Side-chain substitutions in a nanobody and their predicted effects

The target is a carboxypeptidase regulatory-like domain-containing protein from Thermodesulfobacteriota.

Target sequence: MRNHLSVFLLTLVFLCCATHGAHAHKVNIFAYVEGGTVFTESYFPDGKPVSGGLIEVQDTKGNKLLEGKTDEKGLFSFPLPKNENLTIIINATMGHKNSFLLKESEM

Starting nanobody, numbered sequentially rather than by an antibody scheme: EVQLVESGGGQVETGGSLRLSCQASGSVDDIFIMAWFRQRPGKEREFVATIQLGTDRETYGSSVKGRFTISRDNAKSTVYLQMNSLKPEDTAVYYCYALEDDPRSWGQGTQVTVSS

Here is the predicted structure of the unmutated complex.
């Protein structure tokens, strides 16, 4: 009886955490180009910066072109590596992830 | 989906001023960035200014910093671009931009012409 009750309680807590956790995993990313440099800004939904988040930049074939970390203001910049569409991926702690497609027409 | 309508464009002499407005409508609750971009004749769209709607943090392109000011009203549905000390190289179609998680939205643009 105790072991079945403990398993039931752990299962119930896990289900509740899983549903609430789905909304907490989102981060926002914005990028633009100026003077041949790409500037990125990353924020949590409440507007707080993503400090120390991992940025990965991929070309249209999914090849990794570069990576870096956001600063205390959620900022990371890099020289434009190619004049083609770039996928800019932000990976914050605790599984918070998103991407921004920077289009060639925006370069 | 978000719809953006720009206004306030026109013709002005060098050294003059204009104020652009952008009204957002539709599904505006998820917008975290509003911005202005411009497209000069024969060029790609380029960044002008951004405002982060959660914090009111402003960022400016180097060519407009100190001359242009981005702002918004208290309702957060309208953003403005105050353009001072205008130069002929500021001649462009100015586009309002809004970013939510998916997808970003562009206005149709408003023409600004700065004459010598």
């Amino acid at each position: 009886m105790r072991n079945h009750l403990s398993v039931f309680l752990l299962t119930l807590v896990f289900l509740c955490c899983a549903t609430h956790g789905a909304h907490a995993h989102k981060v926002n990313i914005f990028a633009y180009v100026e003077g041949g440099t790409v500037f990125t800004e990353s924020y949590f939904p409440d507007g707080k910066p993503v400090s120390g988040g991992l940025i990965e930049v991929q070309d249209t074939k999914g090849n990794k072109l570069l990576e870096g970390k956001t600063d205390e203001k959620g900022l990371f910049s890099f020289p434009l590596p190619k004049n083609e569409n770039l996928t800019i991926i932000i990976n914050a702690t605790m599984g918070h992830k998103n991407s921004f497609l920077l289009k060639e027409s925006e370069m | 989906e978000v719809q953006l309508v720009e206004s306030g464009g026109g013709q002005v002499e060098t050294g003059g001023s204009l104020r652009l407005s952008c009204q957002a409508s539709g599904s505006v609750d998820d917008i975290f960035i509003m911005a202005w971009f411009r497209q000069r004749p024969g060029k790609e769209r380029e960044f002008v200014a951004t405002i982060q709607l959660g914090t009111d943090r402003e960022t400016y392109g180097s060519s407009v910093k100190g001359r242009f000011t981005i702002s918004r009203d208290n309702a957060k549905s309208t953003v403005y671009l105050q353009m001072n000390s205008l130069k002929p190289e500021d001649t462009a179609v100015y586009y309002c931009y809004a970013l939510e998680d998916d997808p970003r939205s562009w206005g149709q643009g408003t023409q600004v012409t700065v004459s010598s």

All structures here are computed, and every statement about binding is a prediction drawn from a modelled interface, not a measurement.

The first candidate carries p.Thr55Ser in the nanobody's CDR2, where threonine rests against target Gly47. It is a better predicted binder and becomes the working design. Serine lacks threonine's methyl group and only grazes Gly47, so the contacts do not explain the gain.

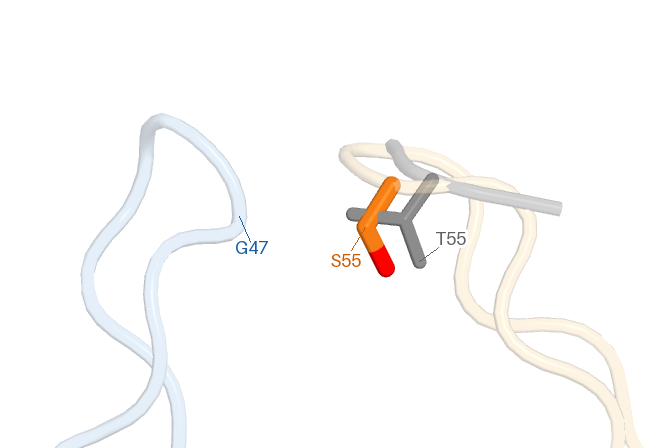
The p.Thr55Ser substitution beside target Gly47, with the old side chain gray, the new one orange and target residues blue. Each close-up shows one of several predicted models, with close polar atoms joined by dashes; the text counts only contacts that most of the models share.

Next door, p.Gly54Ala replaces a glycine that brushes target Asp46 and Gly47. The candidate scores level with the working design and is set aside. Alanine also reaches target Pro45, but apparently too lightly to matter.

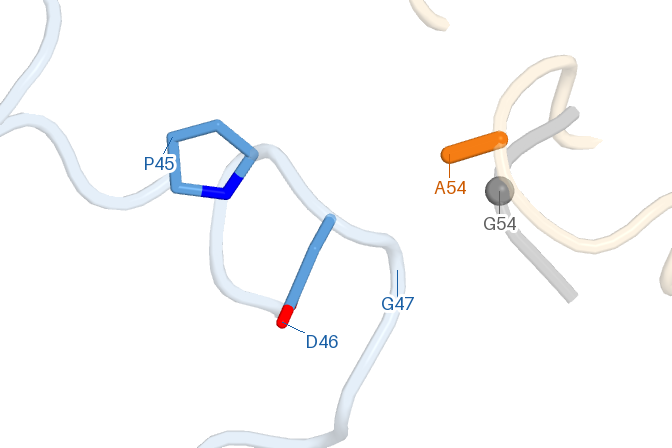
The p.Gly54Ala substitution with target Pro45, Asp46 and Gly47.

One candidate combines p.Phe32Trp, p.Gln52Ala, p.Gly54Ala and p.Glu58Thr. In CDR1, Phe32 lies against target Asn28, Ile29 and Tyr43. In CDR2, Gln52 meets target Tyr43, Gly54 skims the target loop, and Glu58 has no lasting contact. The modelled interaction gets stronger, and all four enter the working design. Trp32 adds target Phe30 to the old contacts, Ala52 and Ala54 touch only lightly, and Thr58 stays clear. The larger ring plausibly covers more of the target's strands, but no single substitution can be credited.

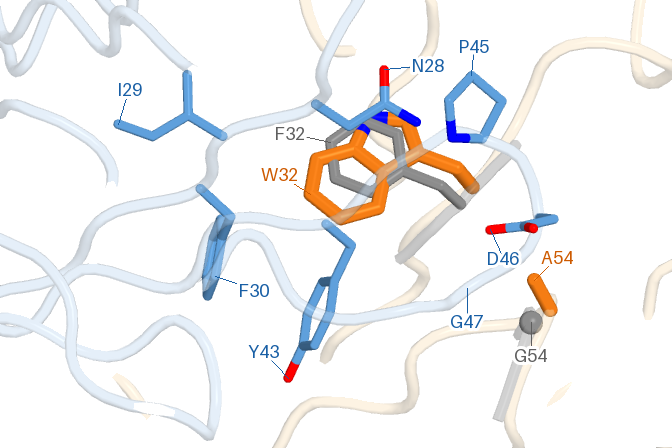
The p.Phe32Trp and p.Gly54Ala substitutions with target Asn28, Ile29, Phe30, Tyr43 and Pro45 to Gly47.

In CDR3, p.Arg104Gln replaces an arginine that leans on target Phe100, hydrogen-bonds to the backbone of target Leu101 and forms a salt bridge with target Glu106. Predicted binding is essentially unchanged, and arginine stays. Glutamine keeps the first two interactions but loses the salt bridge, while nanobody Arg57 loses contact with target Leu75. The charge pair therefore seems dispensable.

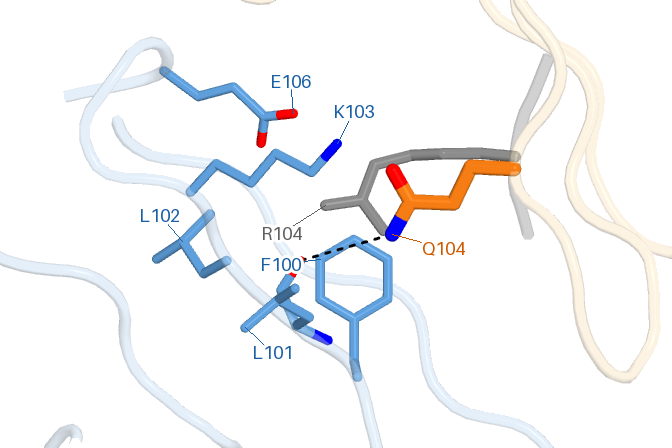
The p.Arg104Gln substitution with target Phe100, Leu101 and Glu106.

The substitution p.Arg57Lys alters a CDR2 residue that lies against target Tyr43 and Leu75 and hydrogen-bonds to Tyr43 and the backbone of target Lys73. The candidate is a comparable predicted binder and is not kept. Lysine retains only the packing against Tyr43, suggesting that the hydrogen bonds contribute little overall.

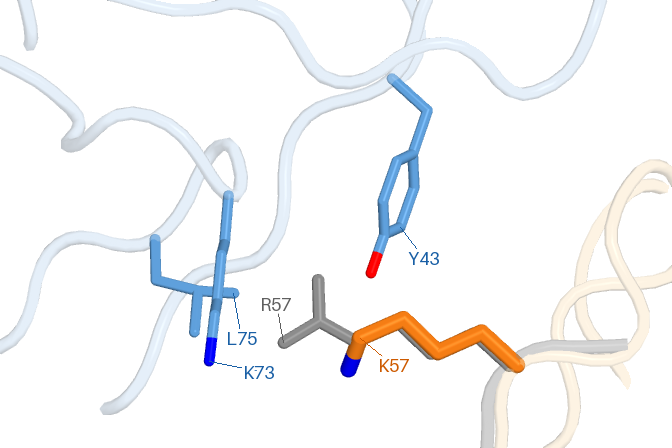
The p.Arg57Lys substitution with target Tyr43, Lys73 and Leu75.

With p.Asp101Glu, a CDR3 side chain is lengthened. Asp101 formed a salt bridge with target Lys26 in the starting design but now only brushes it. The modelled interaction holds steady, so aspartate remains. Glutamate finds no stable partner despite its longer reach.

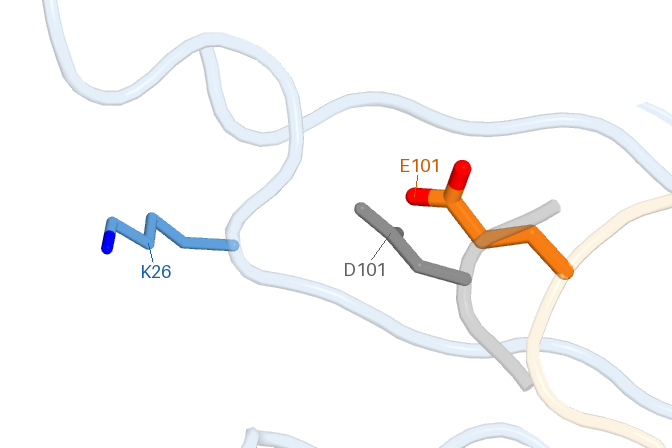
The p.Asp101Glu substitution near target Lys26.

Another candidate joins p.Ala54Gly, p.Arg57Gly, p.Leu99Phe and p.Asp101Glu. Nanobody Ala54 and Asp101 make glancing contacts, Arg57 engages target Tyr43, Lys73 and Leu75, and Leu99 in CDR3 sits against target Phe30 and Phe100. This is a poorer predicted binder and is dropped. Gly57 loses all of arginine's contacts, whereas Phe99 keeps both aromatic neighbours. Elsewhere, nanobody Phe47 leaves target Phe30 and nanobody Thr50 gains a hydrogen bond to target Glu41. Since the exchanges at 54 and 101 were neutral alone, the missing side chain at 57 and the extra bulk at 99 are the likelier causes.

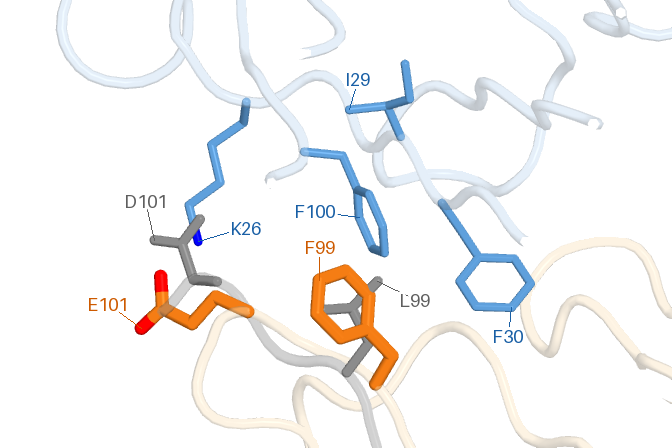
The p.Leu99Phe and p.Asp101Glu substitutions with target Lys26, Ile29, Phe30 and Phe100.

The conservative p.Arg104Lys revisits the arginine that contacts target Phe100, Leu101 and Glu106. It scores on a par with the working design, which stands. Lysine reproduces the packing, backbone hydrogen bond and salt bridge, as suits another long, positively charged side chain.

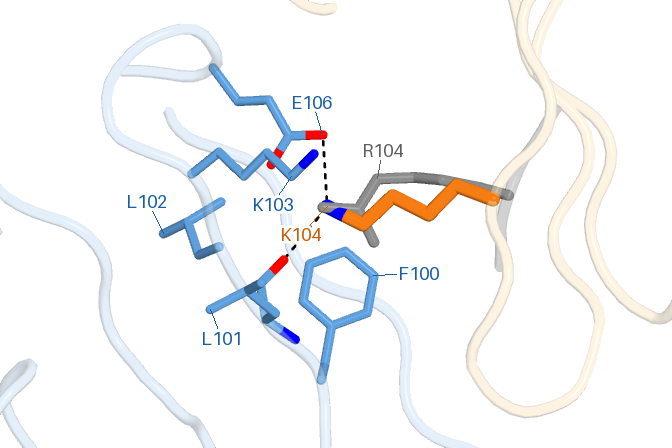
The p.Arg104Lys substitution with target Phe100, Leu101 and Glu106.

The next candidate carries p.Thr50Val, p.Arg57Tyr, p.Asp101Tyr and p.Arg104Tyr. Thr50 in CDR2 touches target Phe30, Asp101 grazes target Lys26, and the arginines hold their sites around target Tyr43 and Phe100. The modelled interaction gets weaker, and none is retained. Val50 still meets Phe30 and Tyr101 lies against target Lys26 and Asn98, but Tyr57 makes only faint contacts, and Tyr104 trades all of arginine's for a hydrogen bond to target Lys103. Nanobody Trp32 also moves from target Ile29 and Phe30 toward target Lys26, Val27 and Phe44. The new rings may shift the whole interface, though their individual effects cannot be separated.

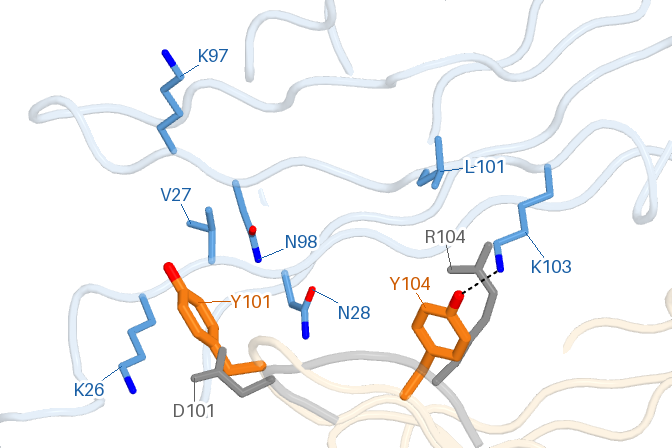
The p.Asp101Tyr and p.Arg104Tyr substitutions with target Lys26, Asn98, Leu101 and Lys103.

Back in CDR2, p.Ser55Leu enlarges the serine that skims target Gly47. Predicted binding stays much the same, and serine is retained. Leucine presses more fully against Gly47, while nanobody Arg57 loses its hydrogen bond to the backbone of target Lys73. With threonine, serine and leucine compared, size alone does not explain this position.

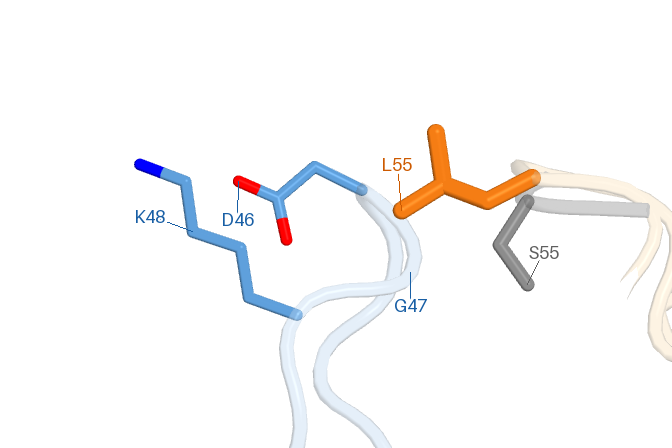
The p.Ser55Leu substitution with target Asp46, Gly47 and Lys48.

The substitution p.Asp101Ser removes the negative charge that sits loosely beside target Lys26. The candidate scores alongside the working design and is not adopted. Serine makes no persistent contact, which again suggests that little depends on this pairing.

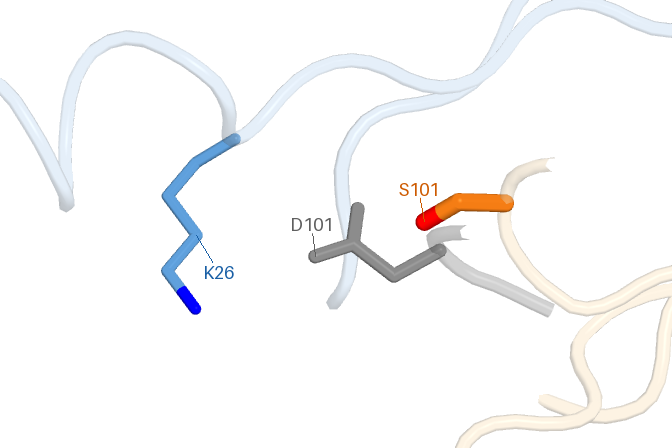
The p.Asp101Ser substitution near target Lys26.

At the base of CDR3, p.Tyr97Trp enlarges a ring that rests on target Phe30. The result is a much poorer predicted binder and is discarded. Tryptophan touches both target Phe30 and Phe100, but nanobody Trp32 loses target Ile29 and Phe30, and nanobody Arg57 loses its hydrogen bond to target Tyr43. The bulkier ring probably displaces the binder, at a cost that new contacts with target Pro45 and Gly47 do not repay.

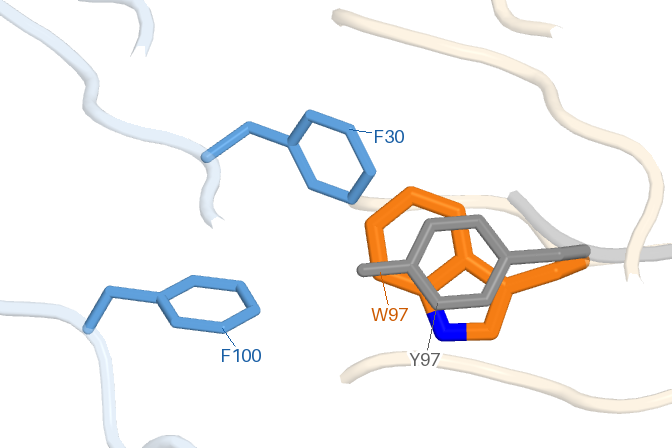
The p.Tyr97Trp substitution with target Phe30 and Phe100.

With p.Tyr97Arg, the same ring on target Phe30 gives way to a flexible, charged chain. The candidate scores below the working design, so tyrosine stays. Arginine leaves Phe30 and forms a salt bridge with target Glu106. Taken with the tryptophan result, this suggests that the position needs a ring of the right size against Phe30.

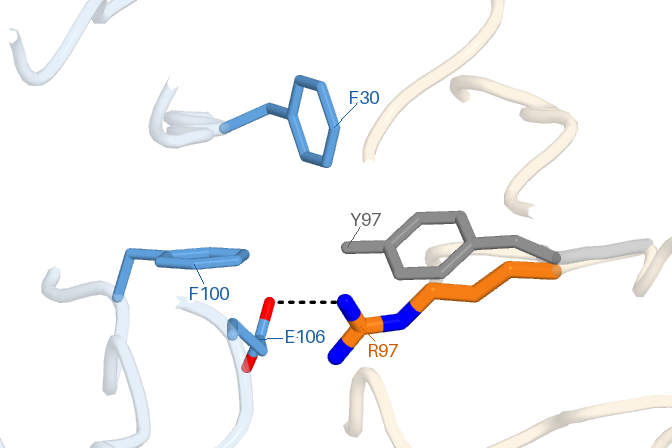
The p.Tyr97Arg substitution with target Phe30, Phe100 and Glu106.

In CDR1, p.Ile33Leu moves the branch point of another side chain touching target Phe30. The modelled interaction gets stronger, and this candidate becomes the working design. Leucine keeps that contact. Nanobody Ala54 settles against target Asp46 and nanobody Asp101 hydrogen-bonds to target Asn98, although framework Ser62 loses a hydrogen bond to target Glu34. Leucine's shape may let the surrounding loops seat more comfortably.

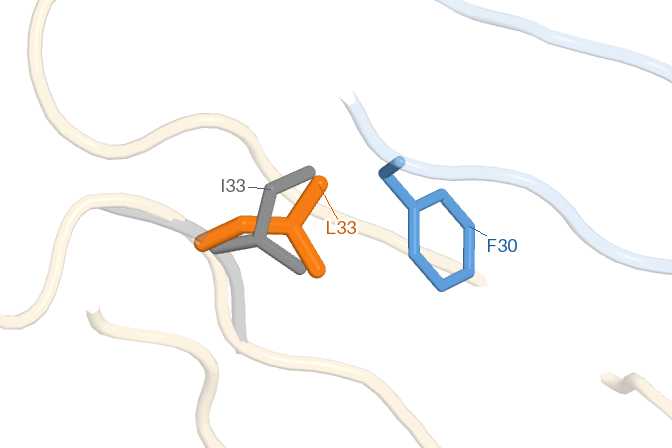
The p.Ile33Leu substitution with target Phe30.

The substitution p.Ala52Asn puts a polar group where alanine lightly touches target Tyr43. It makes an equivalent predicted binder and is not carried forward. Asparagine brushes target Tyr43 and Gly47 without forming a hydrogen bond, so its amide apparently adds little.

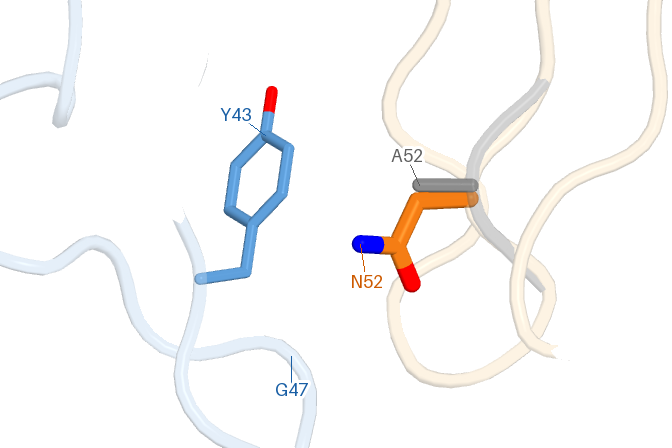
The p.Ala52Asn substitution with target Tyr43 and Gly47.

With p.Trp32Ile, a smaller aliphatic group replaces the ring spanning target Asn28, Ile29, Phe30 and Tyr43. The modelled interaction gets weaker, and tryptophan is kept. Ile32 packs only against Asn28, with a backbone hydrogen bond to Tyr43. Nanobody Ser62 regains its hydrogen bond, but Ala54 and Arg57 lose packing against target Asp46 and Tyr43, respectively. A broad ring seems needed to cover this surface.

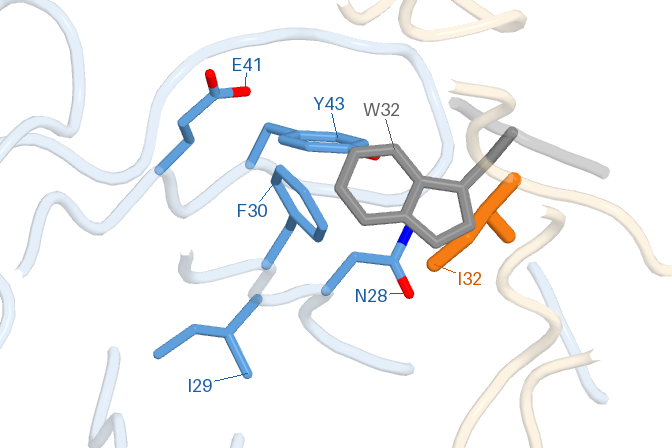
The p.Trp32Ile substitution with target Asn28, Ile29, Phe30 and Tyr43.

In CDR3, p.Asp102Asn neutralizes a residue that just reaches target Leu101. The candidate scores about the same as the working design and is set aside. Asparagine grazes target Ser99 instead, exchanging one marginal contact for another.

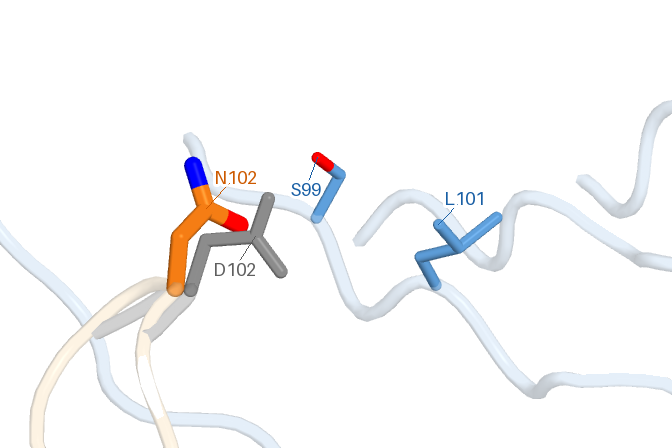
The p.Asp102Asn substitution with target Ser99 and Leu101.

The substitution p.Val28Thr adds a hydroxyl to a CDR1 position with no sustained target contact. Predicted binding hardly moves, and valine remains. Threonine also stays clear of the target, which likely explains the indifference.

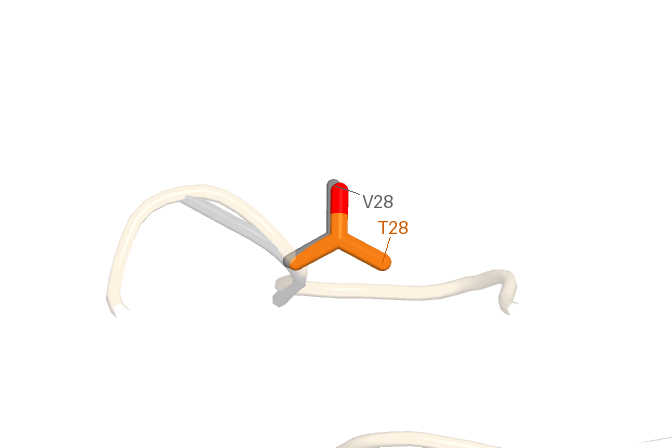
The p.Val28Thr substitution, with no target residue close enough to be drawn.

With p.Asp102Tyr, a ring replaces the aspartate at the edge of target Leu101. The candidate is a similar predicted binder and is not retained. Tyrosine lies against target Phe100 and Leu101, so added contact at this margin need not improve the prediction.

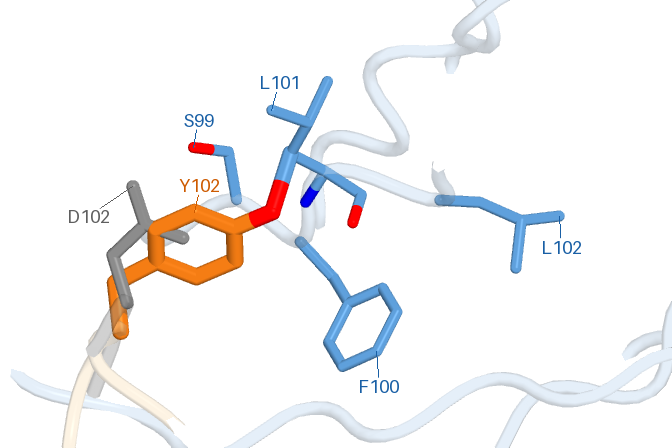
The p.Asp102Tyr substitution with target Ser99, Phe100 and Leu101.

The best design overall carries p.Phe32Trp, p.Ile33Leu, p.Gln52Ala, p.Gly54Ala, p.Thr55Ser and p.Glu58Thr. It is a far better predicted binder than the starting nanobody, and its interface is modelled with confidence.

Final sequence: EVQLVESGGGQVETGGSLRLSCQASGSVDDIWLMAWFRQRPGKEREFVATIALASDRTTYGSSVKGRFTISRDNAKSTVYLQMNSLKPEDTAVYYCYALEDDPRSWGQGTQVTVSS

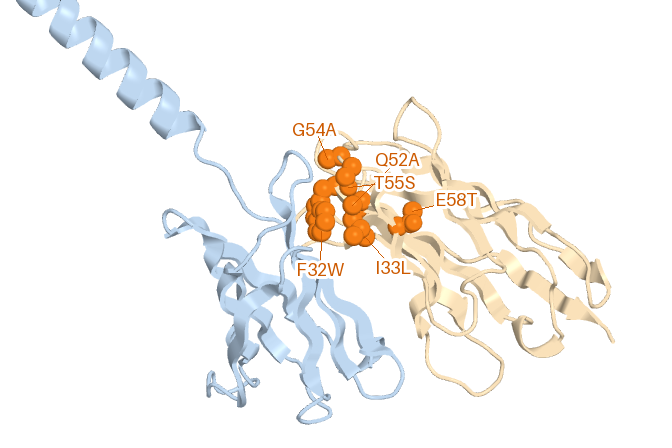
The final complex, with the target pale blue, the nanobody pale orange and side chains that differ from the start as orange spheres.

The predictions favor a close, largely hydrophobic fit around target Phe30, which nanobody Trp32, Leu33, Phe37, Phe47, Thr50, Tyr97 and Leu99 all contact. They prefer a broad aromatic ring at 32, leucine over isoleucine at 33, and tyrosine at 97. Leu99 also reaches target Phe100 and is best left alone on present evidence. Around this core, they accept long, flexible side chains: arginine or lysine at 57 against target Tyr43, and arginine, lysine or glutamine at 104 against target Phe100 and the Leu101 backbone. Serine is preferred to threonine at 55, while nanobody positions 28, 52, 54, 101 and 102 tolerate the single substitutions tried.

The predictions disfavor replacing the ring at 32 with isoleucine, enlarging the ring at 97, or trading that ring for a salt bridge. They also give little reward for extra contacts at the margins, and none for contacts gained while nanobody Trp32 is drawn away from target Ile29 and Phe30.